The target is 7,8-dihydroneopterin aldolase from flowering plants (Mesangiospermae).

Target sequence: MGITGFLLDLLILKRKMERKQGKMSLCGTIQEDAAIRGGDKLVLRGLKFHGFHGVKPEERTLGQKFVIDVDAWMDLREAGKSDRLSDTISYTEIYRIVKEVVEGPPHNLLESVAQLIASTTLKNYPQISAVSVKVGKPHVAVHGPLDYLGVEIFRYRSVDAPN

Starting binder sequence: SPKEEKKEFMREFRRLLRPFVEELKRMKAAGDKSIYSPEMVETMALVREFMEFFKDLNDEELERLYEELMRVLNQ

A model of the two together, with the target as the first chain:
Amino acid sequence: MGITGFLLDLLILKRKMERKQGKMSLCGTIQEDAAIRGGDKLVLRGLKFHGFHGVKPEERTLGQKFVIDVDAWMDLREAGKSDRLSDTISYTEIYRIVKEVVEGPPHNLLESVAQLIASTTLKNYPQISAVSVKVGKPHVAVHGPLDYLGVEIFRYRSVDAPN
Amino acid sequence: SPKEEKKEFMREFRRLLRPFVEELKRMKAAGDKSIYSPEMVETMALVREFMEFFKDLNDEELERLYEELMRVLNQ
């Protein structure tokens, strides 16, 4: 029927399973806070690194500054309650992934840069359920009024994602 | 038996998932941004929970369906 209808069908199925099997672990708590839990995210904005990505010779030789934004969805409720670093992921770790990819071996396409950042983040942090990565070139030399070119991708964690 | 009950629940999950995958294909082709909404993030977290729970049953049809789901979303 749609995303909402499917979500409701899954929640109903989960409740049936918990009643029949006597397991509380599938539901967690029965409280009203079992509703939407997919909105929390870590936010990194305006990460800037020099890289040599692109197909043009001058891009490969001279390089340019790339600007990266990352959103990483994960449940932040426990960290918000506990005030413990162990209940969240350090922004510094995601920052380092971005730095290593952008400053690392050159790619032909921004899509490839964005994909590697997303897949590495998901691989390294099982707590992250989805990642959005925006990679841009704010100093693109094109004809006409253009301040920024880039790509933005969205990736969901798979059950079989490498750990 | 507990294992047969688990298989029955897995079949119900599979019956729900299959038409949803087809709906997602239509939504993606139409450029519907709700497939990247917070509600969809929650939906996929729940789908992963079911997939992990049923993993030990090694149902090939469910695994193929999930692989197709992830291909649609992550292409």

All structures here are computed, and the effects on binding are estimates that no experiment has tested.

Does mutating the binder with I35→M + E49→R leave the target bound more firmly than the starting design, our baseline, does?

Prediction: No, far less firmly, and the variant cannot be placed reliably. In the baseline, the backbone of loop residue I35 hydrogen-bonds to target Y156, while E49 in helix 2 forms a salt bridge with target K14. Arginine would turn that attraction into repulsion, a plausible cause, though I35→M may contribute.

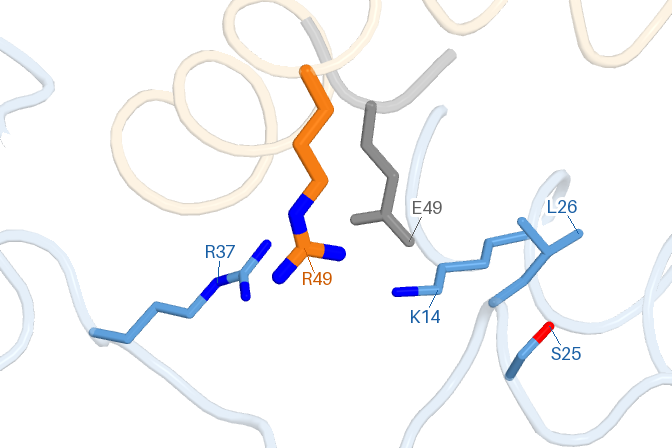
E49→R is overlaid on the baseline pose near target K14 and R37, with the old side chain gray, the new one orange and target residues blue. Throughout, dashed lines are the polar contacts of just the one model drawn; only those that persist from model to model count as bonds in the text.

How does F9→V + P38→F affect the binder compared with the baseline?

Prediction: It probably underperforms. F9 in helix 1 covers target L13, K16, M17 and K20, whereas the smaller valine reaches only L13 and M17. Phenylalanine at 38 gains contact with target W73, but binder F54 loses target M17. Thinner coverage of the target helix may outweigh the gain.

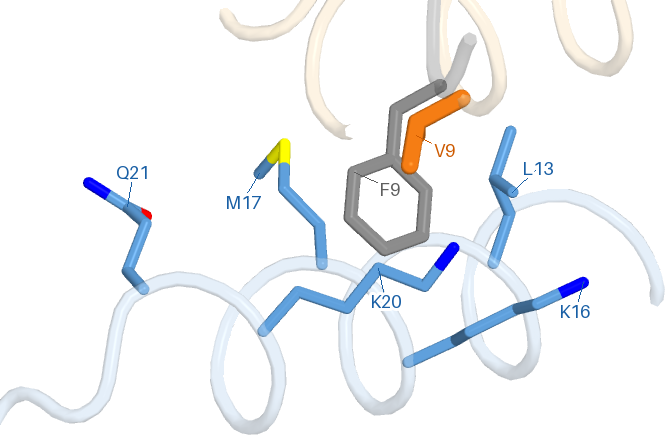
F9→V is shown with target L13, K16, M17 and K20.

Is R48→I + F50→D positive, negative or null for affinity?

Prediction: Strongly negative, most likely, with no dependable pose. In helix 2, R48 hydrogen-bonds to the backbone of target R157, and F50 rests against target L10, L13, K14 and M17. Isoleucine has no side-chain hydrogen-bond donor, and aspartate would put a charge on a largely greasy patch. Either could be costly.

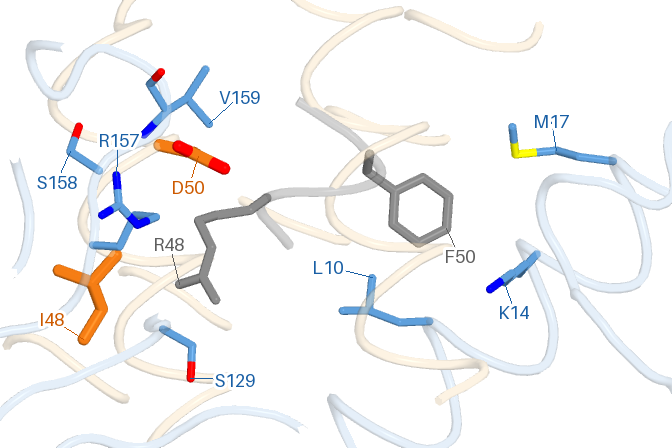
R48→I and F50→D are overlaid on the baseline pose near target L10, M17, R157 and V159.

Would you expect E23→P + E42→R + E52→K + L73→I to destabilise the complex?

Prediction: Yes, probably severely, and no convincing arrangement emerges. E23 only grazes the target, but proline could disrupt helix 1. Arginine at 42 would bring a positive charge beside target R37. E52 and L73 normally touch target V159 and Y156, respectively, and the four effects cannot be separated.

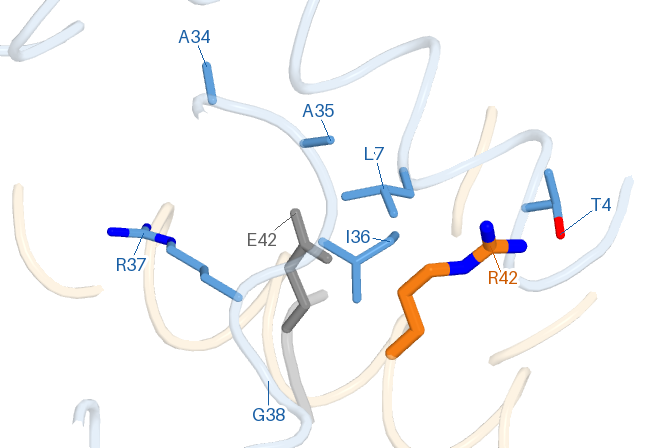
E42→R is overlaid on the baseline pose near target L7, I36 and R37.

Can I order M10→R + E42→A + T43→V + F53→Y without worrying about losing binding?

Prediction: Yes, binding should hold steady. Position 10 makes no lasting target contact either way. A42 still meets target L7 and R37, V43 adds target L7 to its contact with F6, and Y53 keeps target M17 while hydrogen-bonding to Q21. Binder E39, however, lets go of target I3 and T4. Gains and losses may cancel, and the baseline stays.

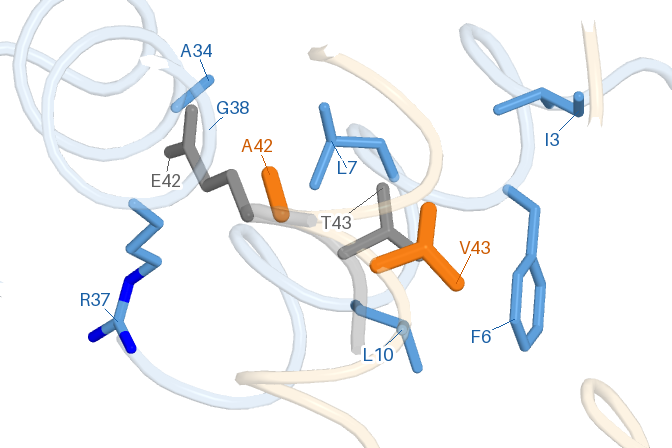
E42→A and T43→V are shown with target F6, L7 and R37.

True or false: with P2→I + S34→T + E52→Q + N74→L, the binder no longer binds as well as the baseline?

Prediction: True, it binds less well. Positions 2 and 34 remain marginal, but Q52 leaves target V159, and L74 loses the hydrogen bonds N74 makes with target R155 and Y156. The pose shifts, and the binder's hold on target F154 and W73 slips too. Together these losses may loosen its grip on the target's strands.

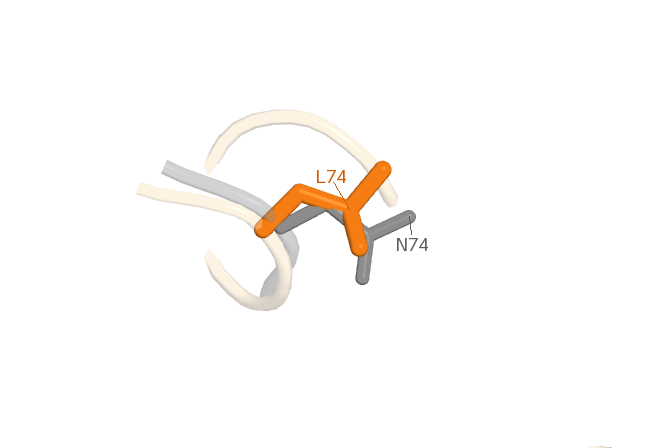
N74→L is shown with the old binder overlaid on the new pose and no target residue near enough to draw.

Does F9→L + R48→N leave the target bound more firmly than the baseline does?

Prediction: Yes, more firmly, and this becomes the baseline. L9 gives up target L13 but keeps K16, M17 and K20, spanning more than valine did. N48 retains the hydrogen bond to the target's R157 backbone and the contact with V159. It may help to make that bond with a neutral side chain instead of setting arginine beside arginine, though neither mutation is tested alone.

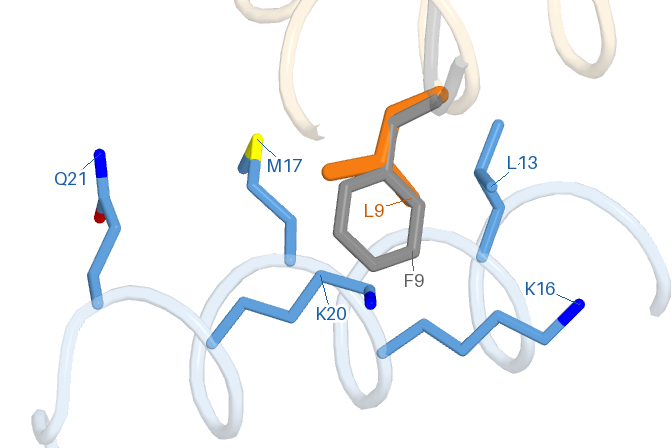
F9→L is shown with target L13, K16, M17 and K20.

How does Y36→R + E39→A + E42→A + T43→S compare with the new baseline?

Prediction: It probably outperforms it, so all four mutations carry forward. R36 stays against target F154, despite the like charge of nearby R155. A39 loses the hydrogen bond to target T4, while A42 keeps target L7 and R37 and S43 keeps F6. Binder L46 now reaches target K14 and R37, and E49 gains a salt bridge to R37. Smaller side chains may let helix 2 settle more snugly, although E42→A brought no net gain in its earlier combination.

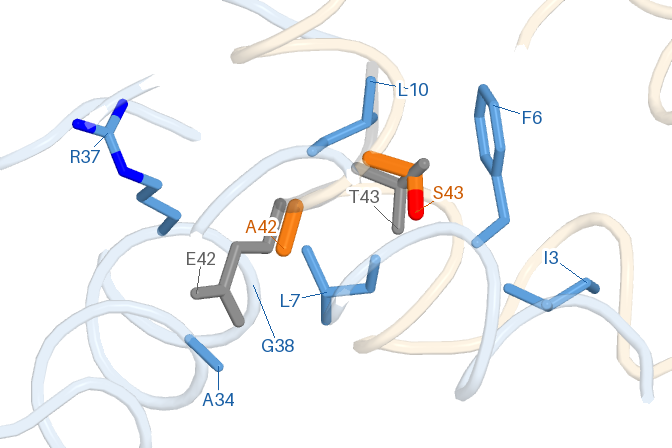
E42→A and T43→S are shown with target F6, L7 and R37.

Would you rate M27→Y + I35→Y as positive, negative or null for affinity?

Prediction: Very negative, most likely. Y27 in helix 1 still touches target I3, and Y35 keeps the backbone hydrogen bond to target Y156. Farther off, the baseline's salt bridge from binder E52 to target R157 disappears. These contacts do little to explain so large a drop.

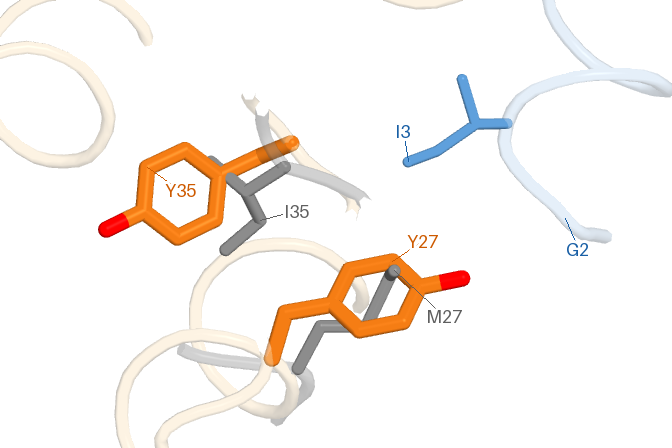
I35→Y and M27→Y are shown with target G2 and I3.

Is A42→L + E49→Y likely to destabilise the complex?

Prediction: Yes, greatly. L42 trades target R37 for A34, and Y49 lies against target K14 and M17 but cannot form the glutamate's salt bridges to K14 and R37. Binder L46 also loses target R37, and E52 its salt bridge. Added bulk and lost charge pairing could both unseat helix 2.

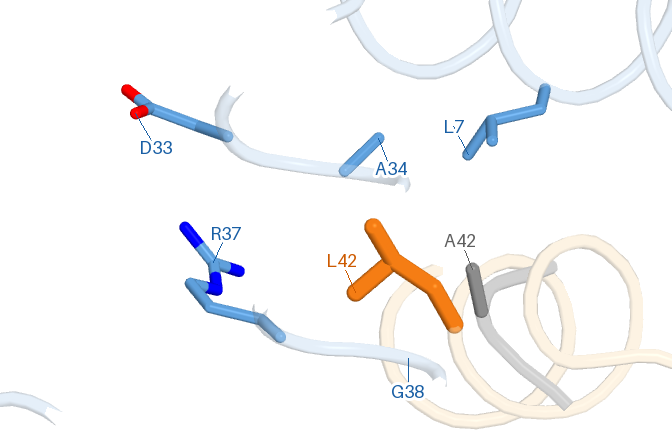
A42→L is shown with target L7, A34 and R37.

Is it safe to order L9→Y + L46→E + F53→Y + K55→E without losing binding?

Prediction: No, binding likely drops sharply, and the pose becomes uncertain. L9 and F53 flank target M17, while K55 hydrogen-bonds to the backbone of target D160, whose charge could repel a glutamate. L46→E is a leading suspect, since it replaces a hydrophobic contact with target L10 and L11 by a charged one.

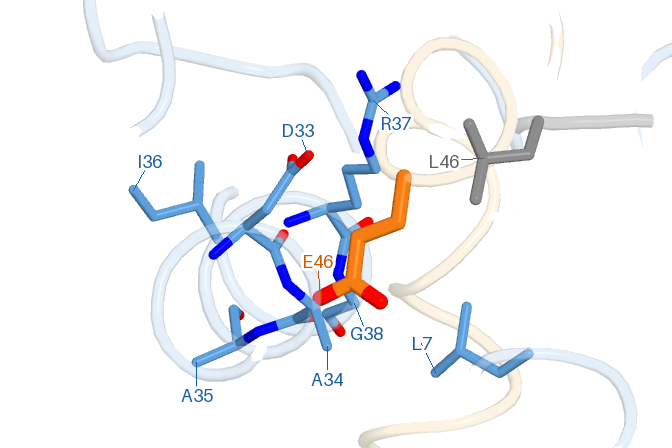
L46→E is overlaid on the baseline pose near target L7, A34 and R37.

True or false: F50→E + N74→D makes the binder bind less well than the baseline?

Prediction: True, much less well, with no trustworthy placement. D74 lacks the amide donor of N74, which hydrogen-bonds to the target's Y156 backbone. F50 again gives way to an acid, facing target L10, L13 and M17. Both variants with an acid here fare badly, suggesting that this patch needs hydrophobic cover.

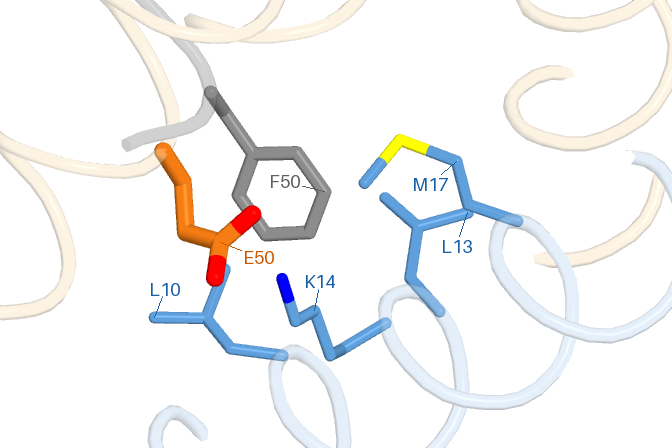
F50→E is overlaid on the baseline pose near target L10, L13, K14 and M17.

Does E12→M + K55→N hold the target more firmly than the baseline does?

Prediction: No, about as firmly, and the baseline is kept. M12 in helix 1 still lies along target L13 and K16 but forfeits the salt bridge to K16. N55 loses contact with target D160 and P162. These polar links appear dispensable, perhaps because water competes for them.

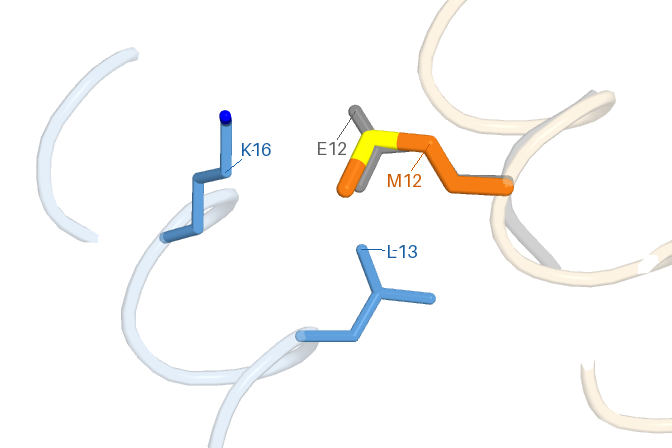
E12→M is shown with target L13 and K16.

How does the binder fare against the baseline with M44→R + F53→Y?

Prediction: It probably underperforms by a wide margin. Y53 keeps target M17, but R44 abandons the contact methionine makes with target Y156. Binder I35 and R36 also detach from target Y156 and F154, respectively. Since F53→Y was tolerated in one earlier step, placing a charge at 44 is the likelier cause.

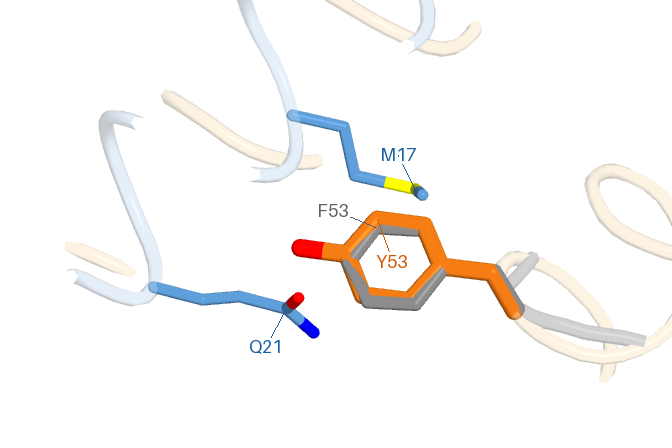
F53→Y is shown near target M17 and Q21, with the old binder overlaid on the new pose.

Is the effect of A39→E + E52→K on affinity positive, negative or null?

Prediction: Negative, most likely. The restored E39 touches target L7 without regaining its hydrogen bond to T4, and binder L46 loses target R37. K52 keeps target V159 but replaces the salt bridge to R157 with a like charge. Either the bulk at 39 or the charge reversal could be responsible.

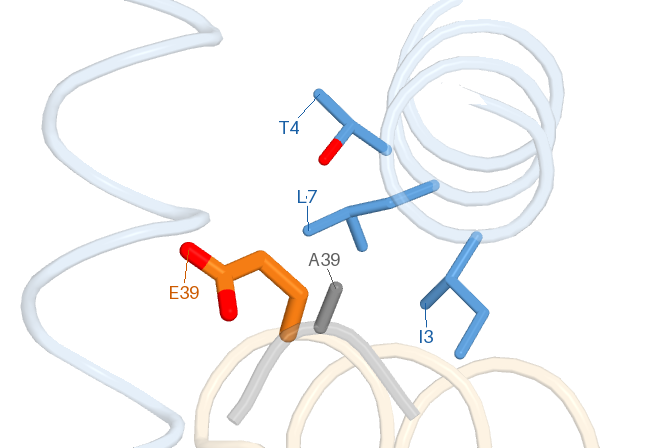
A39→E is shown with target I3, T4 and L7.

Should we expect E5→D + F20→I + K55→H + N74→A to destabilise the complex?

Prediction: No, stability likely stays the same, as does the baseline. D5 gains a salt bridge to target K20. I20 keeps target F6 but loses I3, which binder L24 picks up. H55 and A74 make no persistent target contacts. New contacts along helix 1 may compensate, so N74's hydrogen bond seems nonessential.

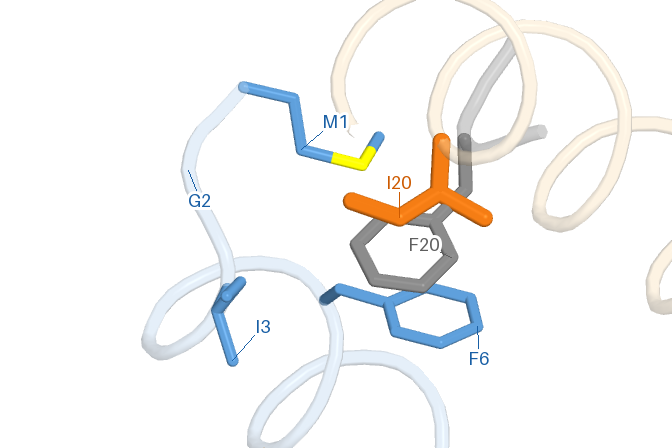
F20→I is shown with target I3 and F6.

Can I order E5→R + F53→A and count on keeping the binding?

Prediction: No, binding likely falls steeply. R5 loses the glutamate's light touch on target K20, and A53 no longer reaches target M17. The binder shifts, pulling L9 and E12 away from their contacts on the target helix. The ring at 53 may help hold this end in place, though repulsion between R5 and target K20 could also matter.

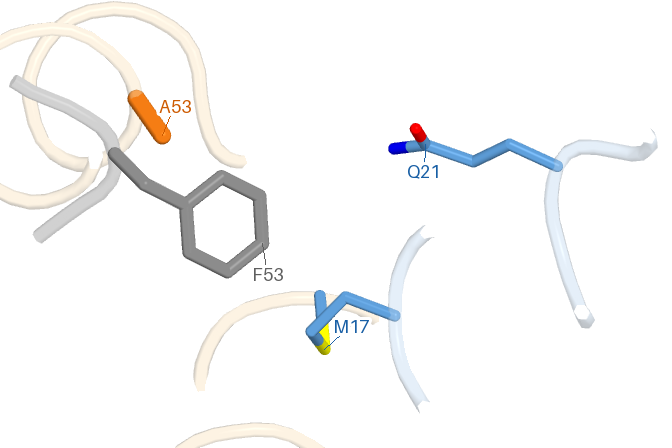
F53→A is shown with target M17 and Q21.

The best design overall carries F9→L + Y36→R + E39→A + E42→A + T43→S + R48→N. It is predicted to bind far better than the start, with a confidently modelled interface.

Final binder sequence: SPKEEKKELMREFRRLLRPFVEELKRMKAAGDKSIRSPAMVASMALVNEFMEFFKDLNDEELERLYEELMRVLNQ

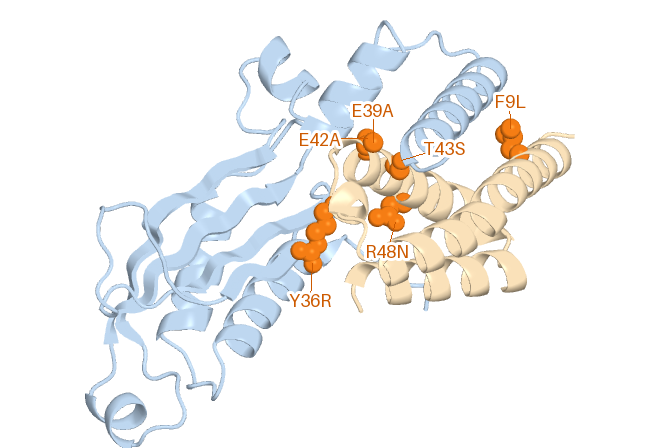
The final complex is shown with the target pale blue, the binder pale orange and side chains that differ from the start as orange spheres.

What does this target want from a binder?

The predictions favor hydrophobic cover along the target helix from I3 to M17, supplied by binder L9, F13, L16, F20, L46, V47 and F50, with an aromatic ring at 53. A second hydrophobic group, binder M40, V41, M44, M70 and L73, surrounds target Y156. Small side chains suit binder positions 39, 42 and 43. The favored polar contacts are binder N48 to the target's R157 backbone, E49 to target K14 and R37, and E52 to target R157, while binder positions 12, 55 and 74 appear more forgiving.

Because every step combines mutations, the warnings are inferences. The predictions argue against acids at binder positions 46 and 50, positive charges at 42, 44, 49 and 52, added bulk at 42, tyrosines at 27 and 35 together, and removing the ring at 53.